Designing a nanobody against a STAS domain protein

The target is a STAS domain-containing protein from Actinomycetota, and the sequence shown may be only one domain of it.

Target sequence: MNVIESAIGGVPLVVVEGDLDYSSKQEARDAVGEIFQGPFPPTSLLFDLTDCTFLDSGGLGVLLYALAQLPDHGWLGIIGASAGTNRVLTYTGFLDHERVRFFSSRSDAAATLAREKKLLQTRDRERMK

Starting nanobody: QVQLQESGGGLVQAGGSLTLSCAVSGLTGSPDSTGWFRQAPGKEREFVAAIKASDGRTYYTDSVKGRFTISRDNAKNTVFLQMNSLKPEDTAVYYCAAQQPIPLSSSNYLFDQIYWGQGTQVTVSS

Structure prediction before any mutation:
Amino acid sequence: MNVIESAIGGVPLVVVEGDLDYSSKQEARDAVGEIFQGPFPPTSLLFDLTDCTFLDSGGLGVLLYALAQLPDHGWLGIIGASAGTNRVLTYTGFLDHERVRFFSSRSDAAATLAREKKLLQTRDRERMK
Amino acid sequence: QVQLQESGGGLVQAGGSLTLSCAVSGLTGSPDSTGWFRQAPGKEREFVAAIKASDGRTYYTDSVKGRFTISRDNAKNTVFLQMNSLKPEDTAVYYCAAQQPIPLSSSNYLFDQIYWGQGTQVTVSS
Repeated sequence: MNVIESAIGGVPLVVVEGDLDYSSKQEARDAVGEIFQGPFPPTSLLFDLTDCTFLDSGGLGVLLYALAQLPDHGWLGIIGASAGTNRVLTYTGFLDHERVRFFSSRSDAAATLAREKKLLQTRDRERMK
Repeated sequence: QVQLQESGGGLVQAGGSLTLSCAVSGLTGSPDSTGWFRQAPGKEREFVAAIKASDGRTYYTDSVKGRFTISRDNAKNTVFLQMNSLKPEDTAVYYCAAQQPIPLSSSNYLFDQIYWGQGTQVTVSS
């Protein structure tokens, strides 16, 4: 398993390549912990699971750990997933959580966040009158 | 309107001290984190120090540890950076930064907005 850190639309991005499972979970959990131990911890986090090949209950535990590190009203975004991985997320009800967001791709995530930020800027300009 | 107003910059001899302050106004509530970044000519802006509102924990970049101290005013919207044992390498424009979560328009989802001051020049002569 390989974990790569990046960002989309100002939201930190954790890229998972390979299995996210009981045997690999500690590396992923450590990466998440380091993100939240910094001086400007985020209120939202993205996981790109497009190249995640397998997800079990140990790997789901990492996603739940990440969700628990976020503040109230913070959110966790999931980008992509294989059919098998998506089935696990759906069966467990993880994607039904109100603080969990799903994006079909990095492009979908980027476009959605950009649109939402543009709406905020418009709202703020109108409220200043 | 969110405003970050830095003050306290200036010219100082090596080994000297300065105190920077940053007054944050126009925010709804306290920012989650407030801190200082600096930018020397020809270099990228770099992190210097920060303090978290939730628990008061402080963070410092390695090159300033033991020399710089960040603290918060009892008024809660002013942050100070005490800079001691200043070196020529500390010469930079110092920027205050505040992180505030903002709800997105169509949901209760938060977005981390970072607000920046206009900067204050610190010059340390040898």

The site includes a target loop running from Gly38 to Thr43, with Phe40 at its heart, the nearby His73, Trp75 and Arg101, and a helix bearing Glu116 and Leu120. All three of the nanobody's binding loops, CDR1, CDR2 and CDR3, meet this surface, as does part of its framework. Residues are numbered sequentially along each chain, without an antibody numbering scheme.

All structures and binding outcomes here are computed, with no experiment behind them. Each design is made from, and compared with, the best one so far, called the working design.

The first design changes Gln99 to Tyr in CDR3. The glutamine rests against the target's Phe40 and hydrogen-bonds to the backbone of Pro41. In the model, the replacement appears to impair binding. No reliable pose emerges, but a rigid ring may be unable to reproduce the glutamine's hydrogen bond. Gln99 stays.

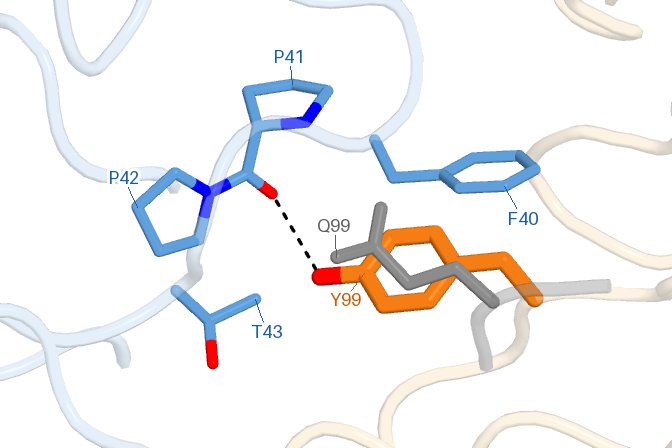
Gln99 to Tyr near target Phe40 and Pro41, with the old side chain gray, the new one orange and target residues blue. The close-ups each come from a single predicted structure, whose polar contacts are dashed; the description keeps to bonds found in a majority of the models.

Also in CDR3, Tyr109 lies against the target's Trp75 and Arg101. With the working design as the baseline, changing Tyr109 to Arg sharply lowers predicted affinity. The binder cannot be placed with confidence. Losing the ring while adding a positive charge beside target Arg101 may be responsible, and the change is set aside.

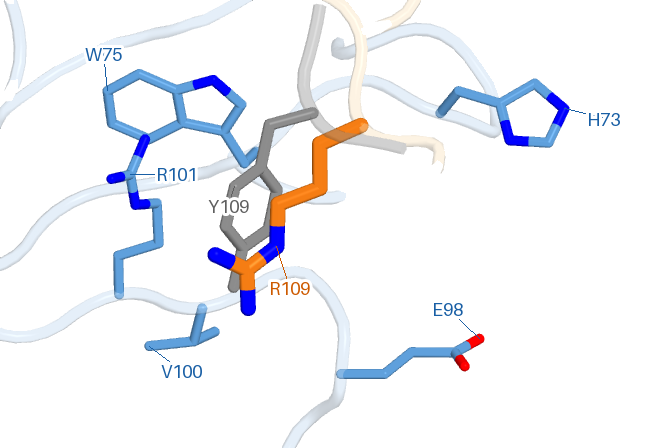
Tyr109 to Arg near target Trp75 and Arg101.

Ser33 in CDR1 hydrogen-bonds to the backbone of target Pro39 and touches Phe40. The Ser33 to Val variant shows poorer predicted binding. Its pose is uncertain, but valine has no hydroxyl for that bond, and its branched side chain may crowd the loop. Serine remains.

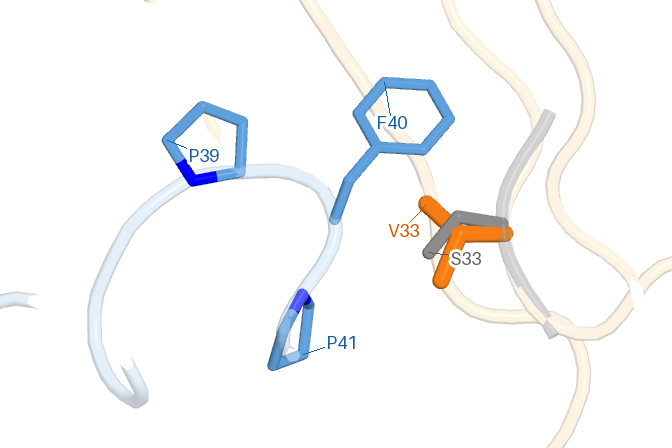
Ser33 to Val near target Pro39 and Phe40.

The next design combines Lys52 to Arg, Gln99 to Tyr and Phe111 to Tyr. Lys52 in CDR2 only grazes target Gly38, Pro39 and Pro41, Gln99 meets Phe40 and Pro41, and Phe111 in CDR3 touches Lys117. Together they appear to impair binding in the model, and are dropped. There is no dependable pose. Tyr99 is unfavorable alone, so the result says little about the other two.

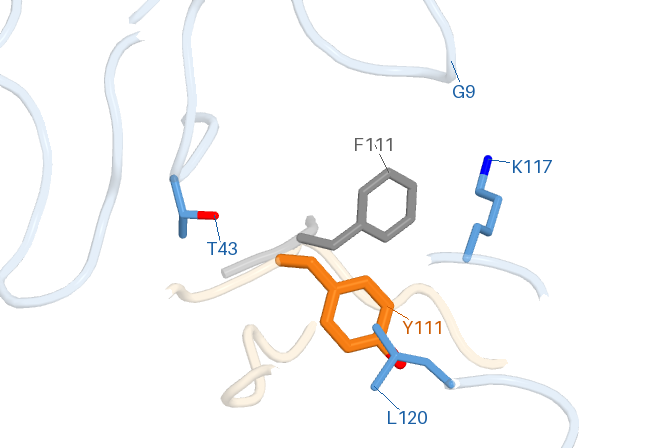
Phe111 to Tyr near target Lys117 and Leu120.

Another combination is Lys52 to Arg, Pro103 to Leu and Tyr109 to Arg. Lys52 skims the target's Phe40 loop, Pro103 in CDR3 brushes Leu120 and Arg123, and Tyr109 lies on Trp75 and Arg101. Against the baseline, the set greatly raises predicted affinity, and it becomes the working design.

Arg52 now hydrogen-bonds to the backbone of target Gly38 and packs against Pro39 and Pro41. Leu103 meets target His73, while Arg109 keeps the contacts with Trp75 and Arg101 despite the like charge. Binder Arg57 and Tyr59 also gain hydrogen bonds, to target Gln37 and Gly38 respectively. A firmer hold on the loop may explain the gain, but no single replacement can take the credit. Since Arg109 alone does badly, its effect evidently depends on context.

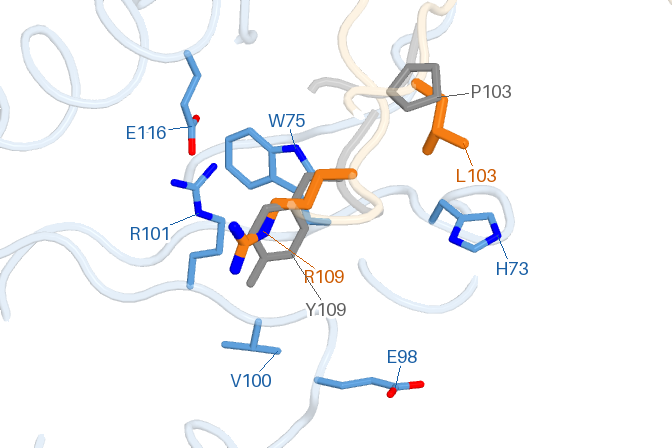
Tyr109 to Arg and Pro103 to Leu near target His73, Trp75 and Arg101.

Arg109, lying against target Trp75 and close to Arg101, is now changed to Ser. The variant shows much poorer predicted binding. Serine hydrogen-bonds to target Arg101 but gives up the packing there and on Trp75, and binder Arg57 and Leu110 lose hydrogen bonds. Covering this surface seems to matter more than relieving charge repulsion, so Arg109 stays.

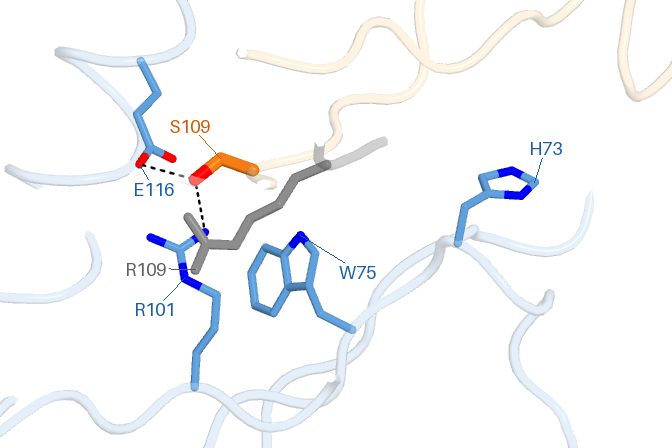
Arg109 to Ser near target Trp75 and Arg101.

Asn108 in CDR3 hydrogen-bonds through its backbone to target His73. Changing Asn108 to Ala appears to impair modeled binding severely, and is not kept. No trustworthy pose results. Alanine has the same backbone groups, so the contact alone does not explain the loss; asparagine may help shape CDR3.

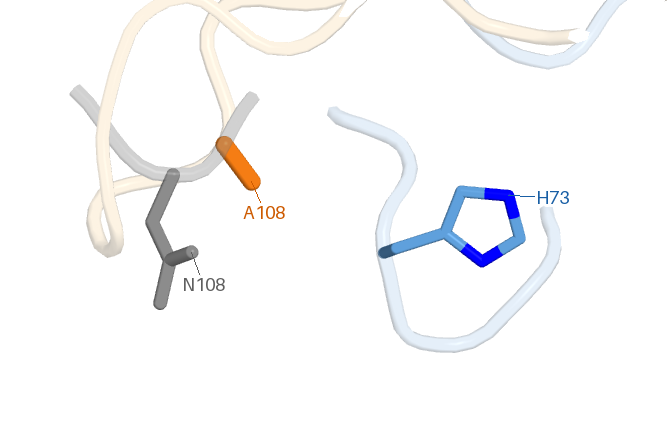
Asn108 to Ala near target His73.

Gly35 in CDR1 makes only glancing contact with target Phe40. Relative to the working design, Gly35 to Asn lowers predicted affinity steeply. The pose is unresolved, but a side chain here plausibly intrudes on the space the target's ring needs. Glycine is retained.

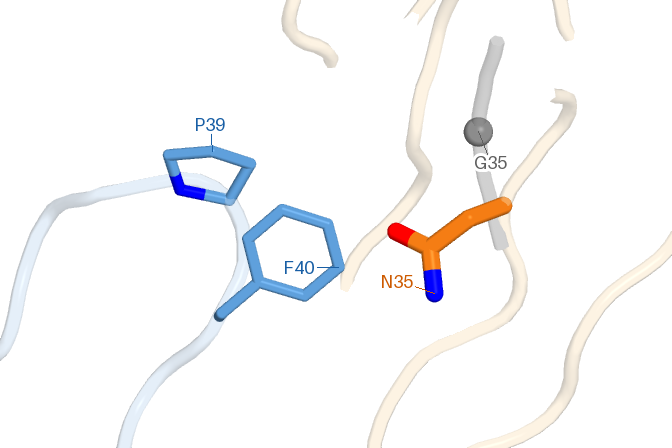
Gly35 to Asn near target Pro39 and Phe40.

The next design changes Arg52 to Lys, Tyr59 to Ile and Phe111 to Leu. Arg52 holds target Gly38, Pro39 and Pro41. Tyr59 in CDR2 lies along Gln37 to Pro39, hydrogen-bonding to the backbone of Gln37 and Gly38, and Phe111 now contacts Trp75, Glu116 and Leu120. The variant shows poorer predicted binding and is discarded. Lys52 scarcely reaches target Pro41, Ile59 keeps only Pro39, and Leu111 trades Trp75 for Lys117. The lost hydrogen bonds are a likely cause, though the replacements cannot be separated.

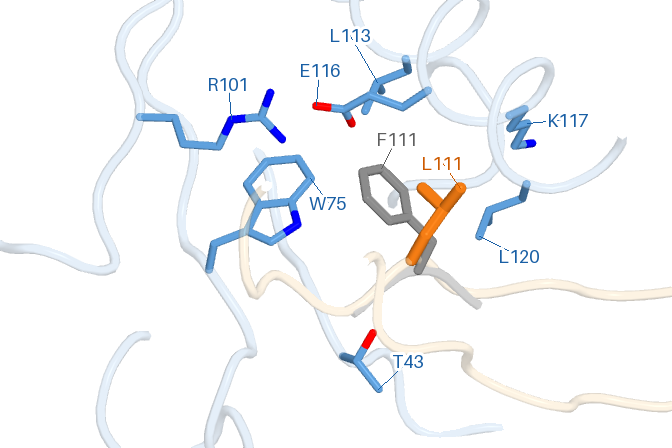
Phe111 to Leu near target Trp75, Glu116, Lys117 and Leu120.

Tyr59, which spans target Gln37 to Pro39, is next changed to Arg on its own. The model indicates greatly impaired binding. Arginine keeps the hydrogen bond to Gln37 but loses the one to Gly38 and the packing on Pro39. Binder Ser33 also loses its bond to Pro39, and contacts around Phe40 shift. Tyrosine seems to seat the whole loop, and it stays.

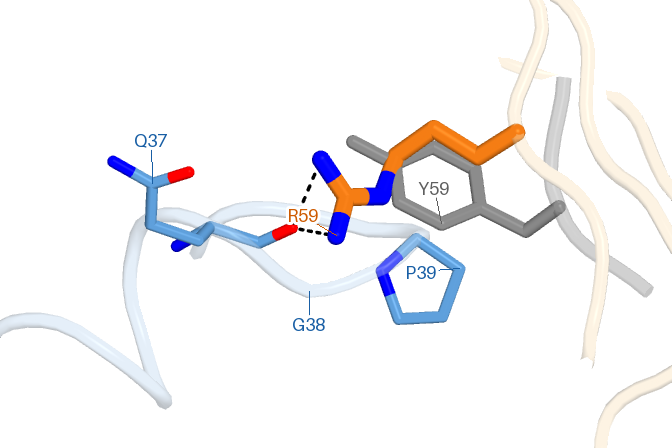
Tyr59 to Arg near target Gln37, Gly38 and Pro39.

Leu110 in CDR3 nestles among target Thr43, Pro71, His73 and Gly74, and its backbone hydrogen-bonds to His73 and Trp75. Compared with the baseline, Leu110 to Ile markedly lowers predicted affinity. Isoleucine loses the Pro71 contact and the His73 bond. It is just as hydrophobic but branches nearer the backbone, so shape is probably what counts. Leucine remains.

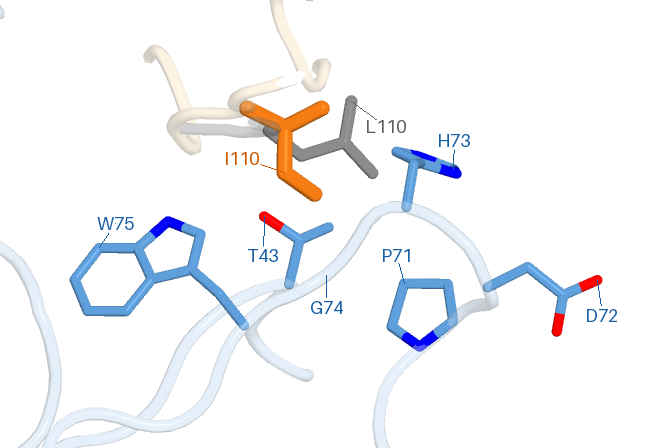
Leu110 to Ile near target Thr43, Pro71, His73 and Trp75.

The following design combines Ser33 to Ala, Leu104 to Glu and Ser106 to Asp. Ser33 bonds to target Pro39. In CDR3, Leu104 packs on target Glu116 and Leu120, and Ser106 has no stable contact. The variant shows far poorer predicted binding and is dropped. Both acids form salt bridges with target Arg123, but Ala33 loses the hydrogen bond and Glu104 leaves Glu116. Salt bridges exposed to water often contribute little, and these apparently do not offset the losses.

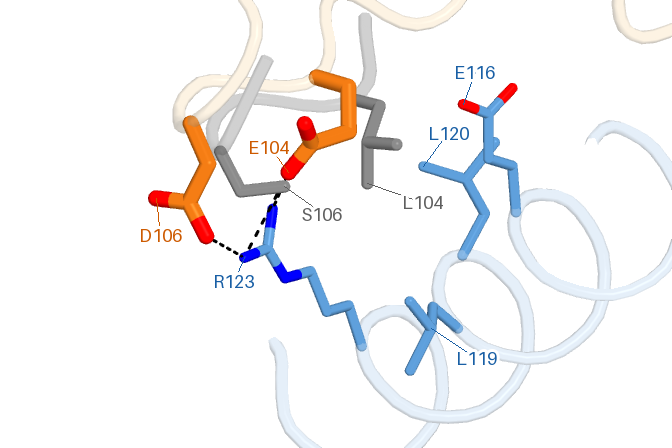
Leu104 to Glu and Ser106 to Asp near target Glu116, Leu120 and Arg123.

Another design changes Tyr59 to Leu, at the residue that bonds to the backbone of target Gln37 and Gly38. Modeled binding appears strongly impaired. Leucine packs on Gly38 and Pro39 but makes neither bond, and binder Ser33 again loses its bond to Pro39. Taken with the arginine result, this suggests that the position needs both the ring and its hydroxyl, so Tyr59 is kept.

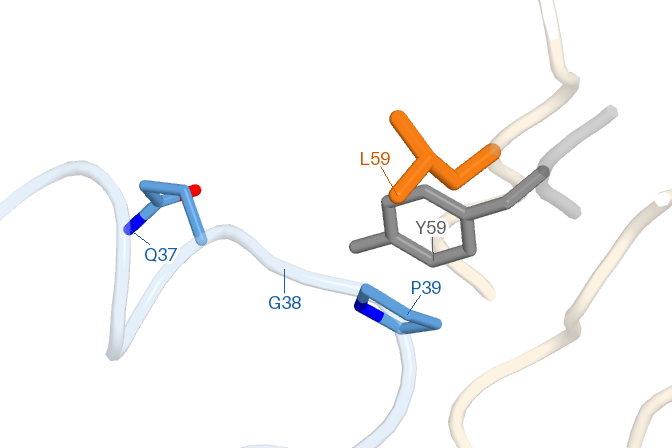
Tyr59 to Leu near target Gln37, Gly38 and Pro39.

Ile114 in CDR3 has no lasting contact with the target. Against the baseline, Ile114 to Phe raises predicted affinity, and this becomes the working design. The new ring packs on target Phe40, with no other contact reported gained or lost. Its longer reach probably helps enclose the target's ring without disturbing the neighbors.

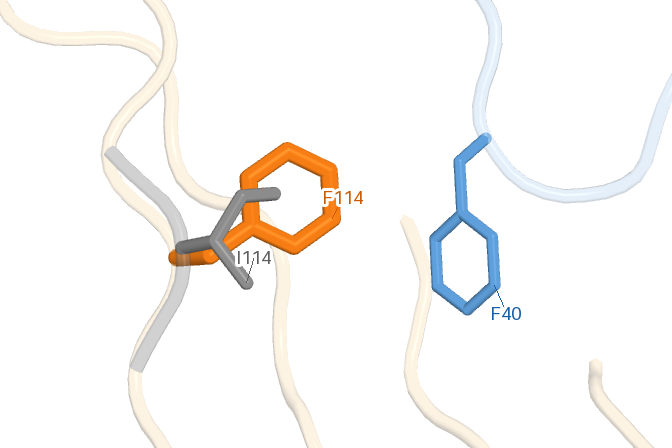
Ile114 to Phe near target Phe40.

Next come Arg57 to Asn, Tyr59 to Ser and Leu104 to Tyr. Arg57 in CDR2 hydrogen-bonds to target Gln37, Tyr59 bonds to Gln37 and Gly38, and Leu104 now lies across Glu116, Leu119 and Leu120. The variant shows much poorer predicted binding and is set aside. Asn57 loses touch with the target, Ser59 keeps only Pro39, and Tyr104 only Leu120. Binder Arg52 also loses its Gly38 bond. A looser CDR2 is a plausible cause, though the helix contacts suffer too.

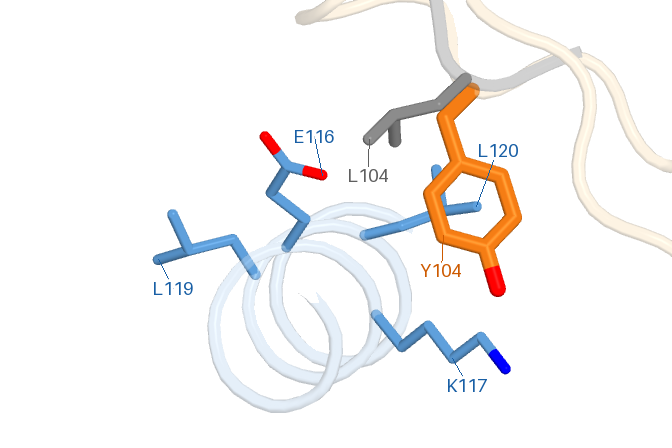
Leu104 to Tyr near target Glu116, Leu119 and Leu120.

A further design has Ala50 to Gly, Ser106 to Thr and Arg109 to Lys. Ala50 in CDR2 touches target Phe40, and Ser106 grazes Leu119. Arg109 packs on Trp75 and Arg101 and, in this working design, forms a salt bridge with Glu116. The combination appears to impair modeled binding and is not kept. Gly50 loses Phe40, while Thr106 changes little. Lys109 keeps the packing but exchanges the salt bridge for a hydrogen bond to the backbone of target Glu98. Either loss could contribute.

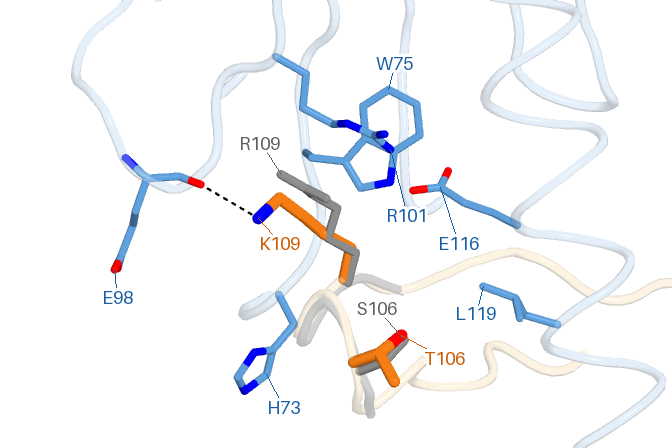
Arg109 to Lys and Ser106 to Thr near target Trp75, Glu98, Arg101, Glu116 and Leu119.

Ala53 to Trp, Leu103 to Tyr and Arg109 to Tyr are made together. Ala53 in CDR2 has no steady contact, Leu103 touches target His73 and bonds through its backbone to Arg123, and Arg109 meets Trp75, Arg101 and Glu116. Relative to the working design, predicted affinity falls sharply, and the set is dropped. Trp53 finds no partner, Tyr103 keeps His73 but loses the Arg123 bond, and Tyr109 keeps the packing without the salt bridge. The added rings seem to cost polar contacts while gaining little.

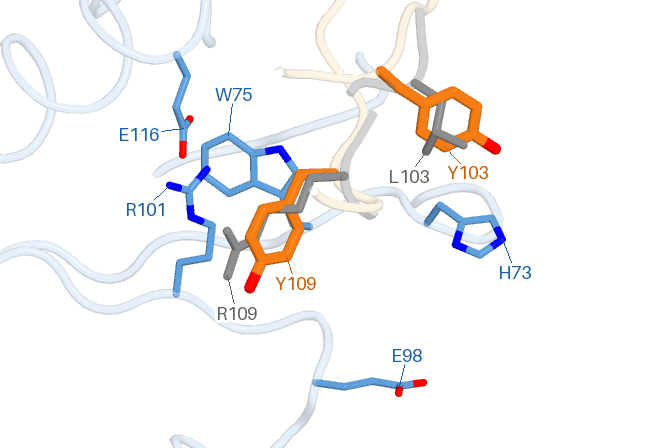
Arg109 to Tyr and Leu103 to Tyr near target His73, Trp75, Arg101 and Glu116.

The best design overall carries Lys52 to Arg, Pro103 to Leu, Tyr109 to Arg and Ile114 to Phe. It is predicted to bind far better than the starting nanobody, with a confidently modeled interface.

Final nanobody: QVQLQESGGGLVQAGGSLTLSCAVSGLTGSPDSTGWFRQAPGKEREFVAAIRASDGRTYYTDSVKGRFTISRDNAKNTVFLQMNSLKPEDTAVYYCAAQQPILLSSSNRLFDQFYWGQGTQVTVSS

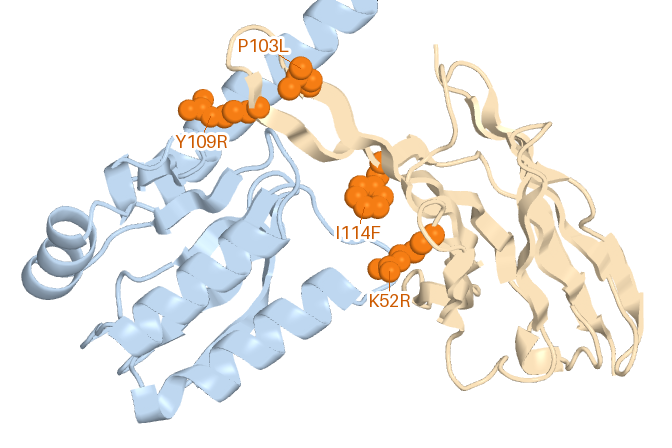
The whole final complex, with the target pale blue, the binder pale orange and the side chains that differ from the start as orange spheres.

The predictions favor a binder that encloses the target's Phe40. Aromatic rings at binder positions 37, 47 and 114 surround it along with Ala50, while Gly35 appears to leave it room. The backbone of the same target loop calls for well-placed hydrogen-bonding side chains, supplied by binder Ser33, Arg52, Tyr59, Gln99 and Asp112, with Arg57 reaching target Gln37.

Around target His73 and Trp75, the models favor Asn108, the particular shape of Leu110, and a large side chain at binder position 109. Arginine serves there in the company of Arg52 and Leu103, and can reach target Glu116. Along the target helix, the preferred design places hydrophobic Ile102, Leu104 and Phe111 against Leu120 and its neighbors, although these preferences are less directly tested.

The predictions argue against adding bulk at binder positions 33, 35 and 99, replacing Tyr59, shortening the side chain at 109 to serine, or giving up packing and backbone hydrogen bonds in exchange for salt bridges to target Arg123.